A binder for this site on a gammaproteobacterial glutaredoxin has to cover nonpolar side chains while accommodating the acidic and polar groups around them. Burying hydrocarbon is generally favourable, but taking a charge out of water is costly unless it finds a partner.

The target sequence is: MNEVVIFTTRWCPFCIRAKALLDRKAVVYQEVAVDGDAAMRQEMAEAAGATSVPQIWIGGQHIGGCDQLYGLERSGGLDPLLAC

The starting binder, a nanobody, is: QVQLVESGGGSVQAGGSLRLSCAASGRRVRILTAAWFRQAPGKERENVAVIKLSSGSTYYAESVKGRFTISRDNAKNTVYLQMNSLKPEDTAVYYCAAELLIFDGSGVYIESDYWGQGTQVTVSS

Backbone model:
Amino acid sequence: MNEVVIFTTRWCPFCIRAKALLDRKAVVYQEVAVDGDAAMRQEMAEAAGATSVPQIWIGGQHIGGCDQLYGLERSGGLDPLLAC
Amino acid sequence: QVQLVESGGGSVQAGGSLRLSCAASGRRVRILTAAWFRQAPGKERENVAVIKLSSGSTYYAESVKGRFTISRDNAKNTVYLQMNSLKPEDTAVYYCAAELLIFDGSGVYIESDYWGQGTQVTVSS
């Protein structure tokens, strides 16, 4: 099973929506809250090429945010990424 | 290879205090979960305390509850073990262990089973 990392902030609606999808698929993910953690947020932004949350990696591959995660689900691409 | 570096060990009298530090080497690594273990001569290594970044939860061995506090300084990528009311029975080599986020270009990975080399704590009567 591939490791899933999601960077979030508290009360972020898109973060909640992204987590809801992962929860429905019974995915075990590592949530990394960046509230008040400038160093962690900087590292996320460098790796993602974007400052917004959520940002998601599966098996070390950058997926993007909530829209990209849902796009993968709609296209049938998410389950194969998770299974690897 | 990324390594964990402990510091802050030494000798104190019973009833004294020490603060151990554990820092992850390199700028492109961040601690997700950290634990302190200790090993006294002739004994098995035992878990003393754990802190998880994702939930903020902590765990303490019964033998140290109320005396030891594990904490993290996010800005310094460092985990601490504050040891108060030390007893001769606390004498051991203390090791930190961690699960890390590794940032490599655009990649983000979780790697576990990182250990420090250990730091000696000696508590005399």

Residues are numbered sequentially along each chain, without an antibody numbering scheme. All structures and binding effects here are computed from modelled interfaces, and none is measured. Each variant is built on and compared with the reference, the best design up to that point.

## Position 101

What verdict would you give Leu101Phe for binding the target? Strongly unfavourable; predicted binding falls sharply. Leu101, in the binder's CDR3 loop, rests on a nonpolar patch formed by target Val5, Phe7, Val32 and Met40. With phenylalanine, the model cannot place the binder reliably. The ring is just as suited to a greasy surface, so its size and rigidity are the likelier problem.

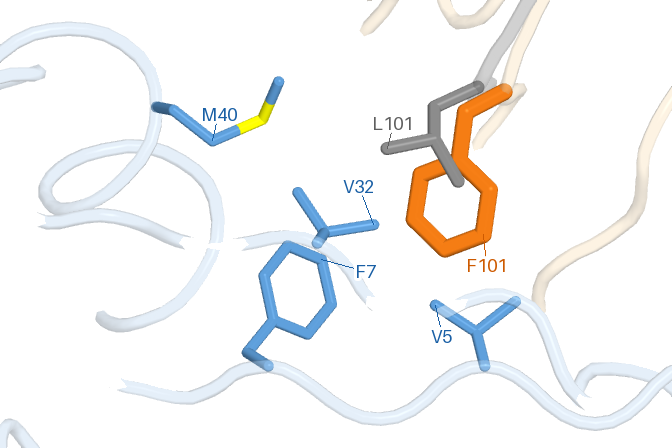
Leu101Phe overlaid on the earlier pose near target Val5, Phe7, Val32 and Met40, with the old side chain gray, the new one orange and target residues blue. Throughout, dashed lines are the polar contacts of just the one model drawn; the text follows the consensus of the predictions, so the two can differ.

## Position 54

Would ordering Ser54Phe give me a better binder than I have now? No, the prediction is an equivalent one. Ser54 in CDR2 only grazes target Gln30 and Glu31. The ring reaches target Val32 and Met40, but framework Asn74 stops packing against target Asp37, so gain and loss may cancel. The reference keeps serine.

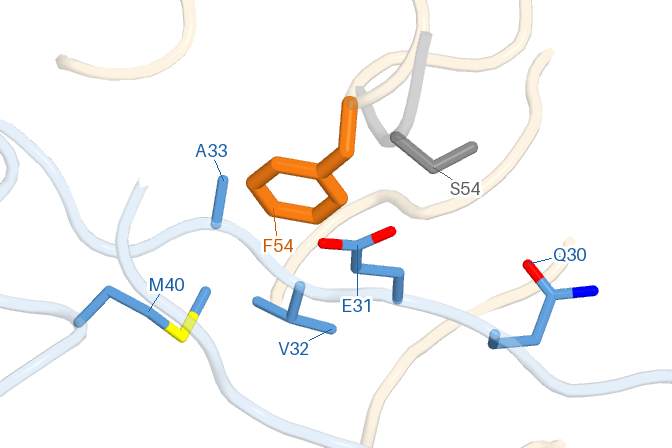
Ser54Phe with target Gln30, Glu31, Val32, Ala33 and Met40.

## Position 109

Does the Tyr109Trp variant hold on to the target more tightly? Seemingly not; its modelled grip loosens greatly. Tyr109 in CDR3 lies against target Gly60, and the variant has no dependable pose. The broader indole may fit poorly so near the target backbone, though this single contact explains little.

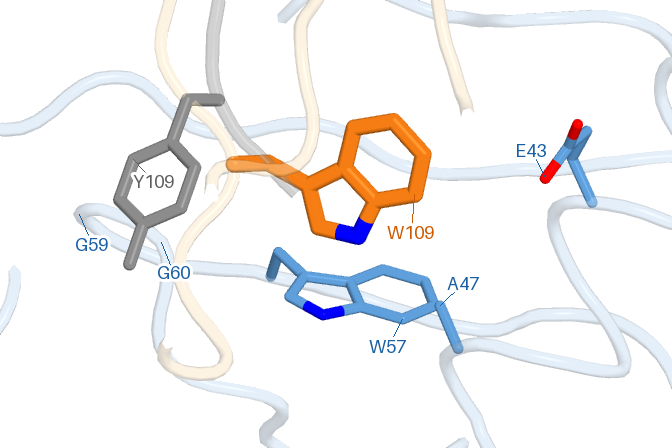
Tyr109Trp overlaid on the earlier pose near target Glu43, Ala47, Trp57, Gly59 and Gly60.

## Position 103

In the computational model, does Phe103Lys tighten or loosen the complex? It loosens it greatly. Phe103 in CDR3 sits against target Phe7, Met40 and Glu43, while the lysine variant finds no convincing placement. Lysine could in principle pair with Glu43, but that apparently cannot replace a broad ring on a largely nonpolar surface.

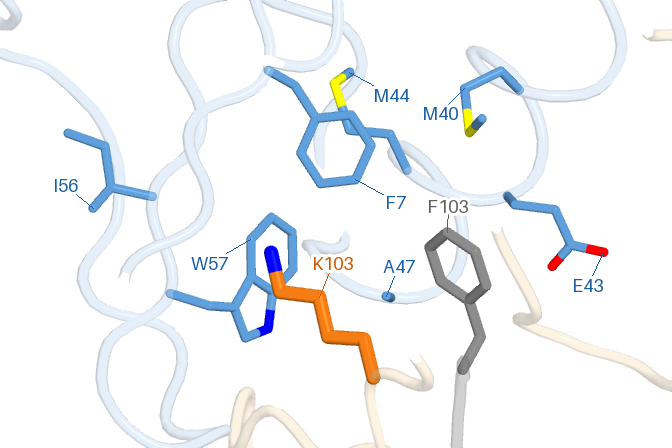
Phe103Lys overlaid on the earlier pose near target Phe7, Met40, Glu43, Met44, Ala47 and Trp57.

## Position 110

Relative to the reference, is Ile110Thr a tighter or a looser binder? Much looser, by prediction. Ile110 in CDR3 packs against target Val5 and Gln30. Threonine instead touches target Glu3 and forms hydrogen bonds to it, one through the backbone. Binder Leu101 also loses target Val5, and Asn74 its packing on target Asp37. The new polar bonds apparently fail to repay the disturbed packing.

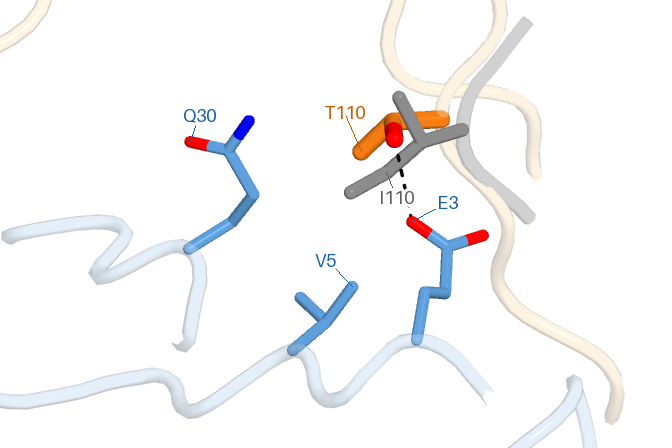
Ile110Thr with target Glu3, Val5 and Gln30.

## Positions 27 and 28

After Arg27Tyr+Arg28Gly, does the binder bind more or less avidly? Far less avidly, the model suggests. In CDR1, Arg27 has no lasting target contact, whereas Arg28 packs against target Glu43 and forms a salt bridge with it. The variant's pose is uncertain. Removing that charge pair is a plausible cause, but the two mutations cannot be separated.

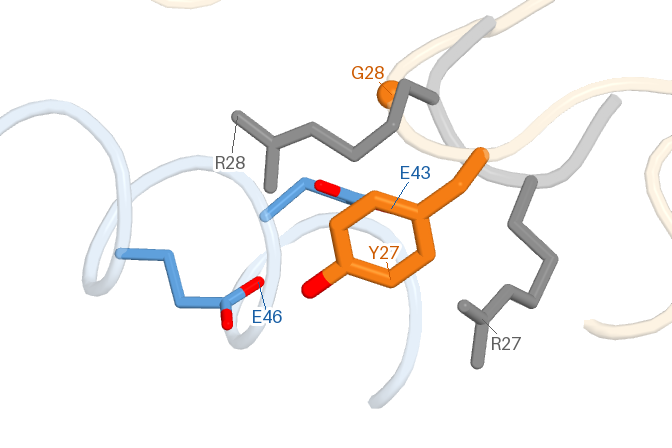
Arg27Tyr+Arg28Gly overlaid on the earlier pose near target Glu43 and Glu46.

## Position 107

What verdict would you give Gly107Arg? Favourable; predicted binding goes up. Gly107 in CDR3 merely brushes target Trp57 and Gly60. Arginine packs against Gly60, and the backbone of binder Ile110 gains a hydrogen bond to target Glu3. Binder Tyr109 gives up Gly60, and Asn74 its packing on target Asp37. No new salt bridge appears, so the benefit may come from added surface and a less flexible loop. This variant becomes the reference.

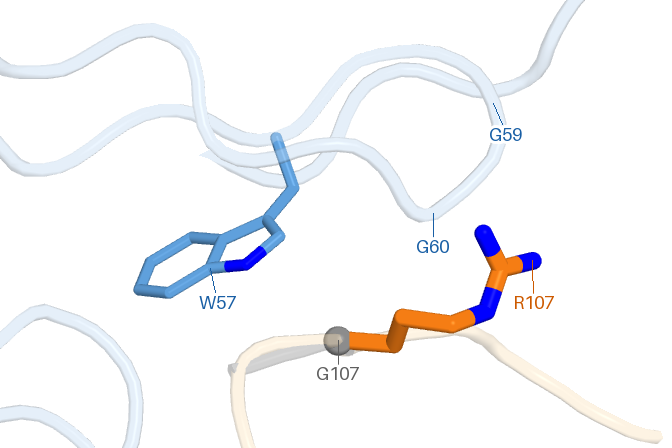
Gly107Arg with target Trp57, Gly59 and Gly60.

## Positions 54 and 108

Would ordering Ser54Ile+Val108Ser give me a better binder? No, a much worse one is predicted, with no reliable pose. Ser54 only skims target residues 30 to 33. Val108 in CDR3 nestles against target Phe7 and Trp57, and shares a backbone hydrogen bond with target Gly60. Putting a small hydroxyl beside two aromatic rings is the likelier harm, although neither mutation is tested alone.

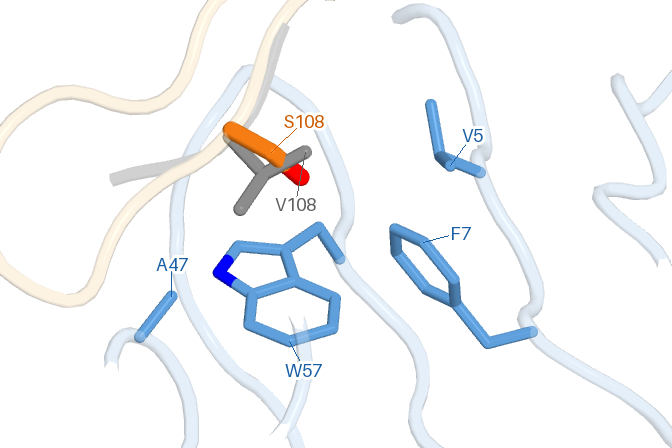
Val108Ser overlaid on the earlier pose near target Val5, Phe7, Ala47 and Trp57.

## Positions 30 and 101

Does the Arg30His+Leu101Phe variant hold on more tightly? Seemingly not; its predicted grip is far weaker. In CDR1, histidine keeps Arg30's contact with target Met40 but trades a salt bridge to target Asp37 for a hydrogen bond to target Glu43. Phe101 keeps target Val32 and Met40, yet both it and binder Val108 lose target Phe7. Binder Ile110 loses its bond to target Glu3, while Phe103 gains target Ala47. Leu101Phe was already damaging alone, so histidine's share is unclear.

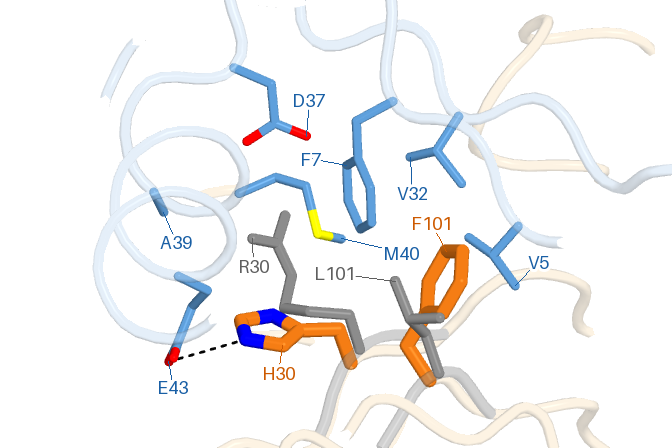
Arg30His+Leu101Phe with target Val5, Phe7, Val32, Asp37, Ala39, Met40 and Glu43.

## Positions 110 and 112

In the model, does Ile110Pro+Ser112Tyr tighten or loosen the complex? It tightens it. Proline packs against target Glu3, giving up isoleucine's backbone bond to that residue and its contacts with target Val5 and Gln30. Further along CDR3, Ser112 had no stable partner, whereas tyrosine both packs against Glu3 and hydrogen-bonds to it. Binder Arg30 exchanges its salt bridge to target Asp37 for packing on target Glu43, and Asn74 now touches and hydrogen-bonds to Asp37.

Proline may stiffen the loop while tyrosine extends the interface, but the credit belongs to the pair. Isoleucine's contacts are evidently not indispensable. Both mutations enter the reference.

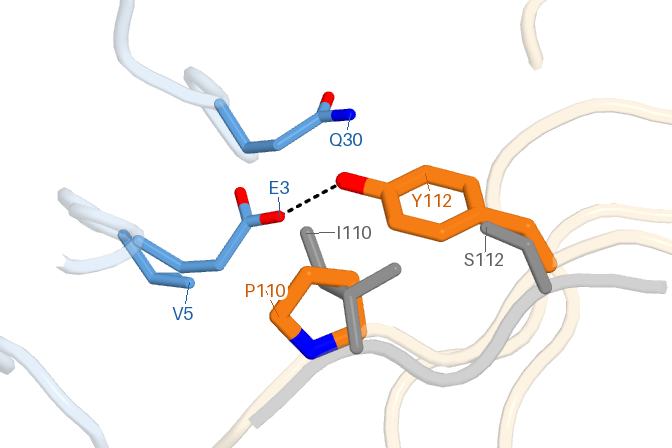
Ile110Pro+Ser112Tyr with target Glu3, Val5 and Gln30.

## Position 103 again

Is Phe103Leu a tighter or a looser binder than the reference? Looser, in the prediction. Leucine keeps target Glu43 but loses target Phe7 and Met40. Binder Arg28 swaps packing on target Glu46 for a salt bridge, while Arg30 loses target Glu43 and Asn74 its hydrogen bond to target Asp37. Leucine is nonpolar too, so the ring's reach and flat shape probably matter.

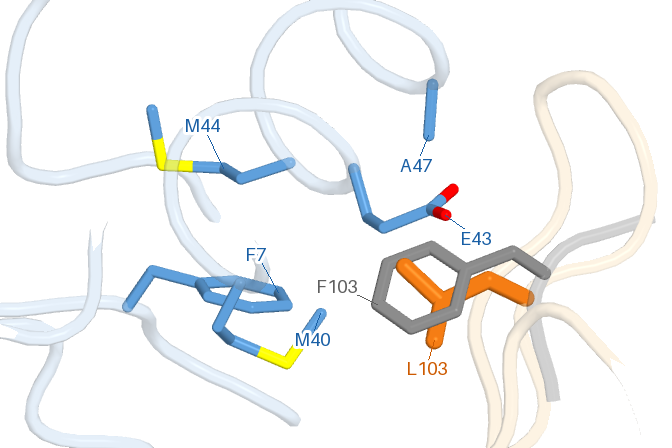
Phe103Leu with target Phe7, Met40, Glu43, Met44 and Ala47.

## Positions 103 and 112

After Phe103Tyr+Tyr112Phe, is binding more or less avid? Far less avid, it seems from the model, which settles on no trustworthy pose. One hydroxyl is added to the ring facing target Phe7, Met40 and Glu43, and another is removed from the ring that hydrogen-bonds to target Glu3. Burying the first or losing the second could each be costly.

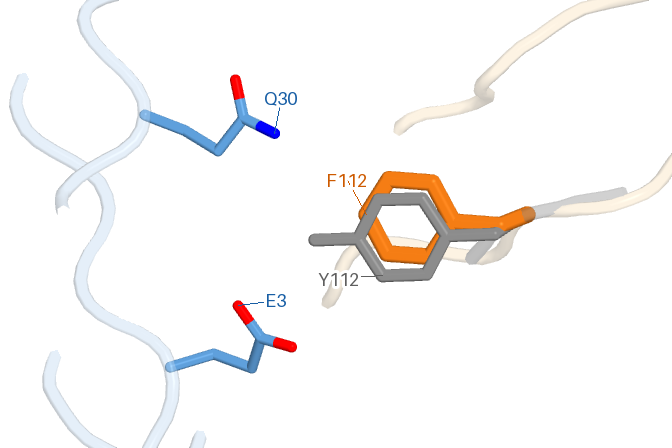
Tyr112Phe overlaid on the earlier pose near target Glu3 and Gln30.

## Position 106

What verdict would you give Ser106Gly? Neutral; predicted binding is flat. This CDR3 residue hydrogen-bonds to target Trp57 through its backbone, and glycine keeps the bond. The serine side chain therefore seems to add little, and the reference stays as it is.

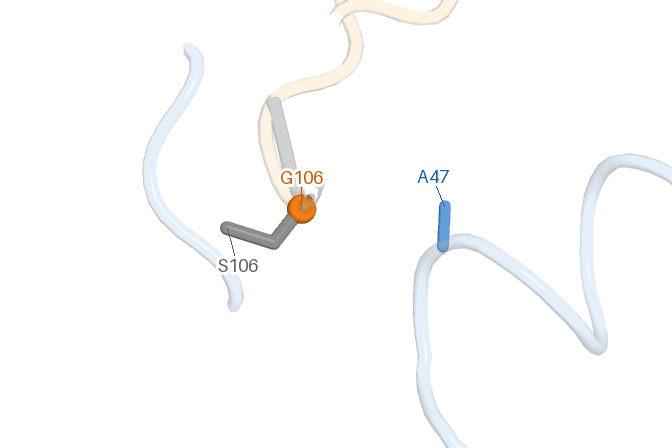
Ser106Gly beside target Ala47.

## Positions 106 and 112

Would ordering Ser106Pro+Tyr112Phe give me a better binder? No, it is expected to be much worse. Pro106 retains the backbone bond to target Trp57, but Phe112 loses tyrosine's packing and hydrogen bond with target Glu3. Binder Val108 also loses its backbone bond to target Gly60, and Arg28 its contact with target Glu46. Proline may distort the loop, the missing hydroxyl may release Glu3, or both.

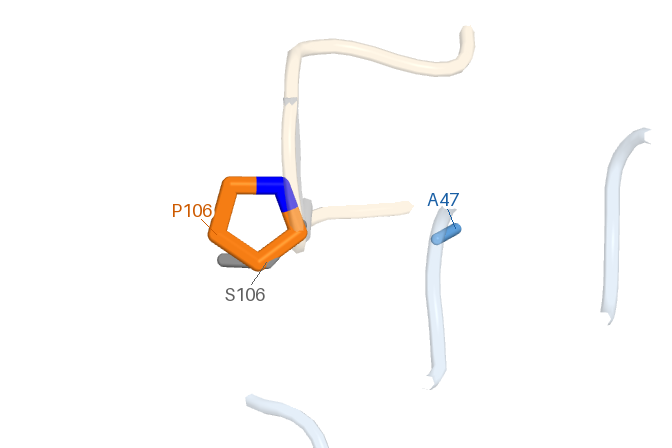
Ser106Pro beside target Ala47.

## Positions 99 and 108

Does the Glu99His+Val108Tyr variant hold on more tightly? Seemingly not; the computed grip weakens greatly and the pose becomes uncertain. Glu99 in CDR3 hydrogen-bonds to target Gln30, and Val108 fits against target Phe7 and Trp57 while bonding to Gly60. Tyrosine may be too bulky for valine's place, though histidine could also contribute.

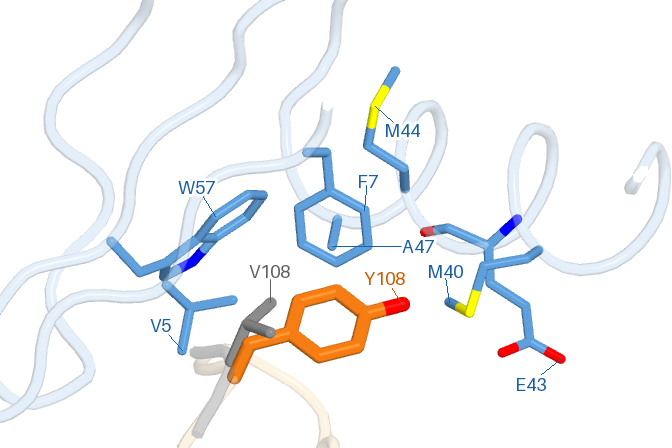
Val108Tyr with target Val5, Phe7, Met40, Glu43, Met44, Ala47 and Trp57.

## Position 106 again

In the model, does Ser106Lys tighten or loosen the complex? Neither; it is about unchanged. The backbone bond to target Trp57 persists and lysine gains no partner. As with glycine, this suggests that the main chain does the work here. Serine stays.

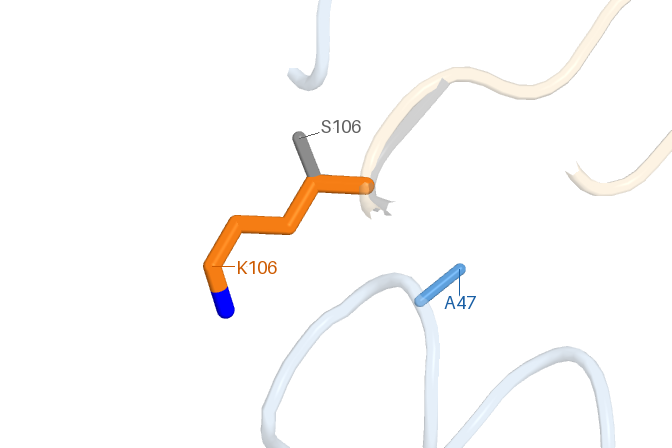
Ser106Lys beside target Ala47.

## Positions 103 and 108

Is Phe103Asn+Val108Ile a tighter or a looser binder than the reference? Far looser by prediction, with no credible placement. Both original residues touch target Phe7. Asparagine puts a small polar amide where the ring also covered target Met40, and isoleucine adds a carbon beside target Trp57. The earlier substitutions at 103 cast suspicion on asparagine, leaving isoleucine's effect unknown.

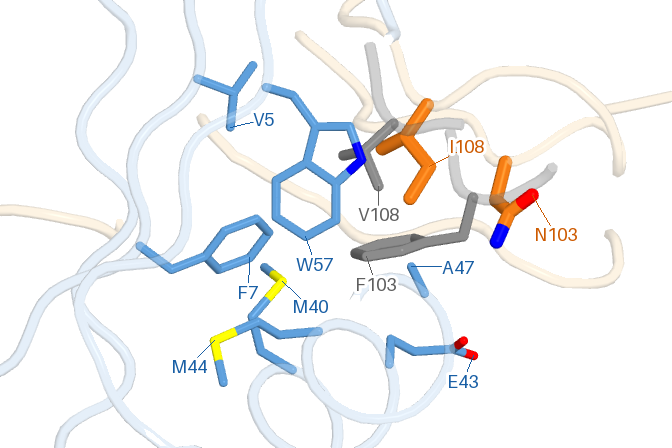
Phe103Asn+Val108Ile overlaid on the earlier pose near target Val5, Phe7, Met40, Glu43, Met44, Ala47 and Trp57.

## Position 99

After Glu99Lys, is binding more or less avid? Apparently neither; modelled binding looks unchanged. Both side chains hydrogen-bond to target Gln30. Its neutral amide can donate to glutamate or accept from lysine, which may explain why reversing the charge matters so little. Glutamate is retained.

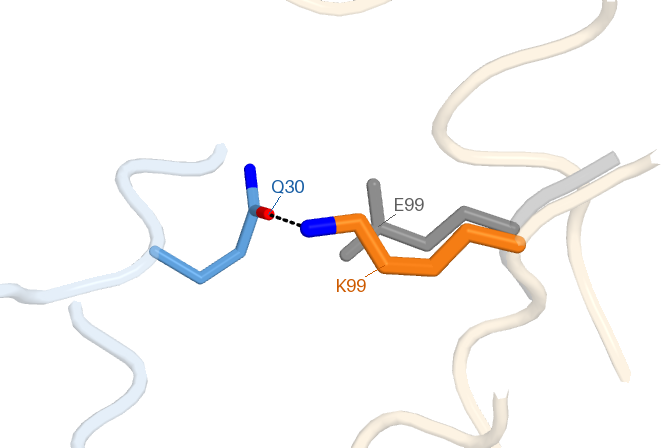
Glu99Lys beside target Gln30.

## Position 112

What verdict would you give Tyr112Lys? Unfavourable; predicted binding goes down. Tyrosine packs against and hydrogen-bonds to target Glu3, whereas lysine makes no lasting contact despite its complementary charge. Binder Arg28 also loses target Glu46. A rigid ring probably positions its donor better than a flexible chain does. Tyrosine stays.

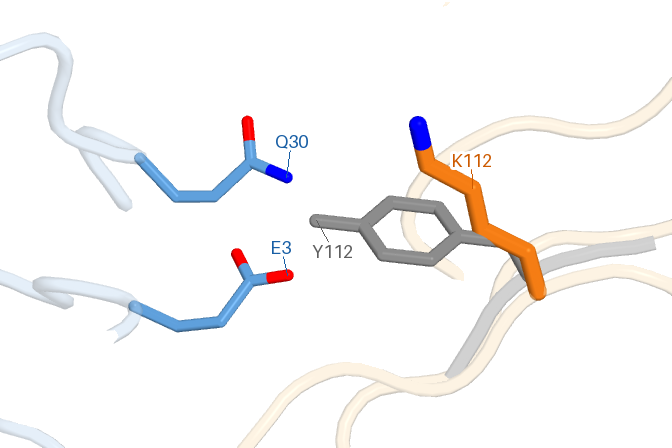
Tyr112Lys with target Glu3 and Gln30.

## What the target wants

The best design carries Gly107Arg+Ile110Pro+Ser112Tyr. It is predicted to bind far better than the starting nanobody, with a confidently modelled interface.

Its sequence is: QVQLVESGGGSVQAGGSLRLSCAASGRRVRILTAAWFRQAPGKERENVAVIKLSSGSTYYAESVKGRFTISRDNAKNTVYLQMNSLKPEDTAVYYCAAELLIFDGSRVYPEYDYWGQGTQVTVSS

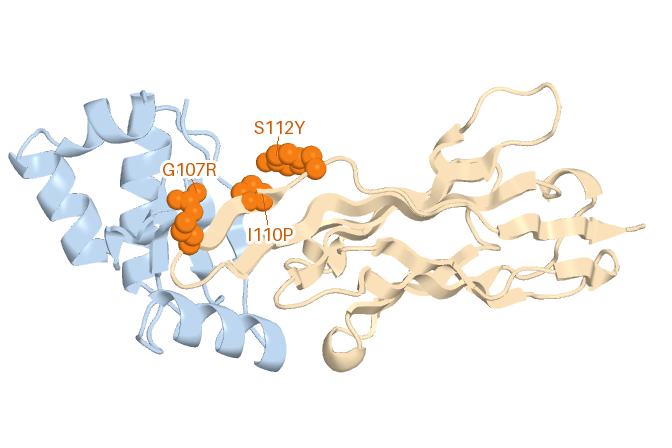
The final complex, with the target pale blue, the binder pale orange and side chains that differ from the start as orange spheres.

The predictions favour a closely fitted nonpolar centre supplied by CDR3: leucine at 101 against target Val5 and Phe7, phenylalanine at 103 against target Phe7, Met40 and Glu43, and valine at 108 against target Phe7 and Trp57. The evidence for valine comes only from paired mutations. Backbone hydrogen bonds from binder 106 and 108 to target Trp57 and Gly60 accompany this packing.

Around the centre, they favour arginine at 107 against target Gly60, and proline at 110 together with tyrosine at 112 against target Glu3. Binder Arg28, Arg30 and Asn74 meet the acidic rim at target Glu43, Glu46 and Asp37, though their separate contributions are untested. Positions 54, 99 and 106 tolerate some substitutions without predicted gain.

The models argue against larger rings at 101 or 109, a smaller or charged residue at 103, and threonine in place of isoleucine at 110. They also warn against assuming that lysine will pay off simply because a target glutamate is nearby.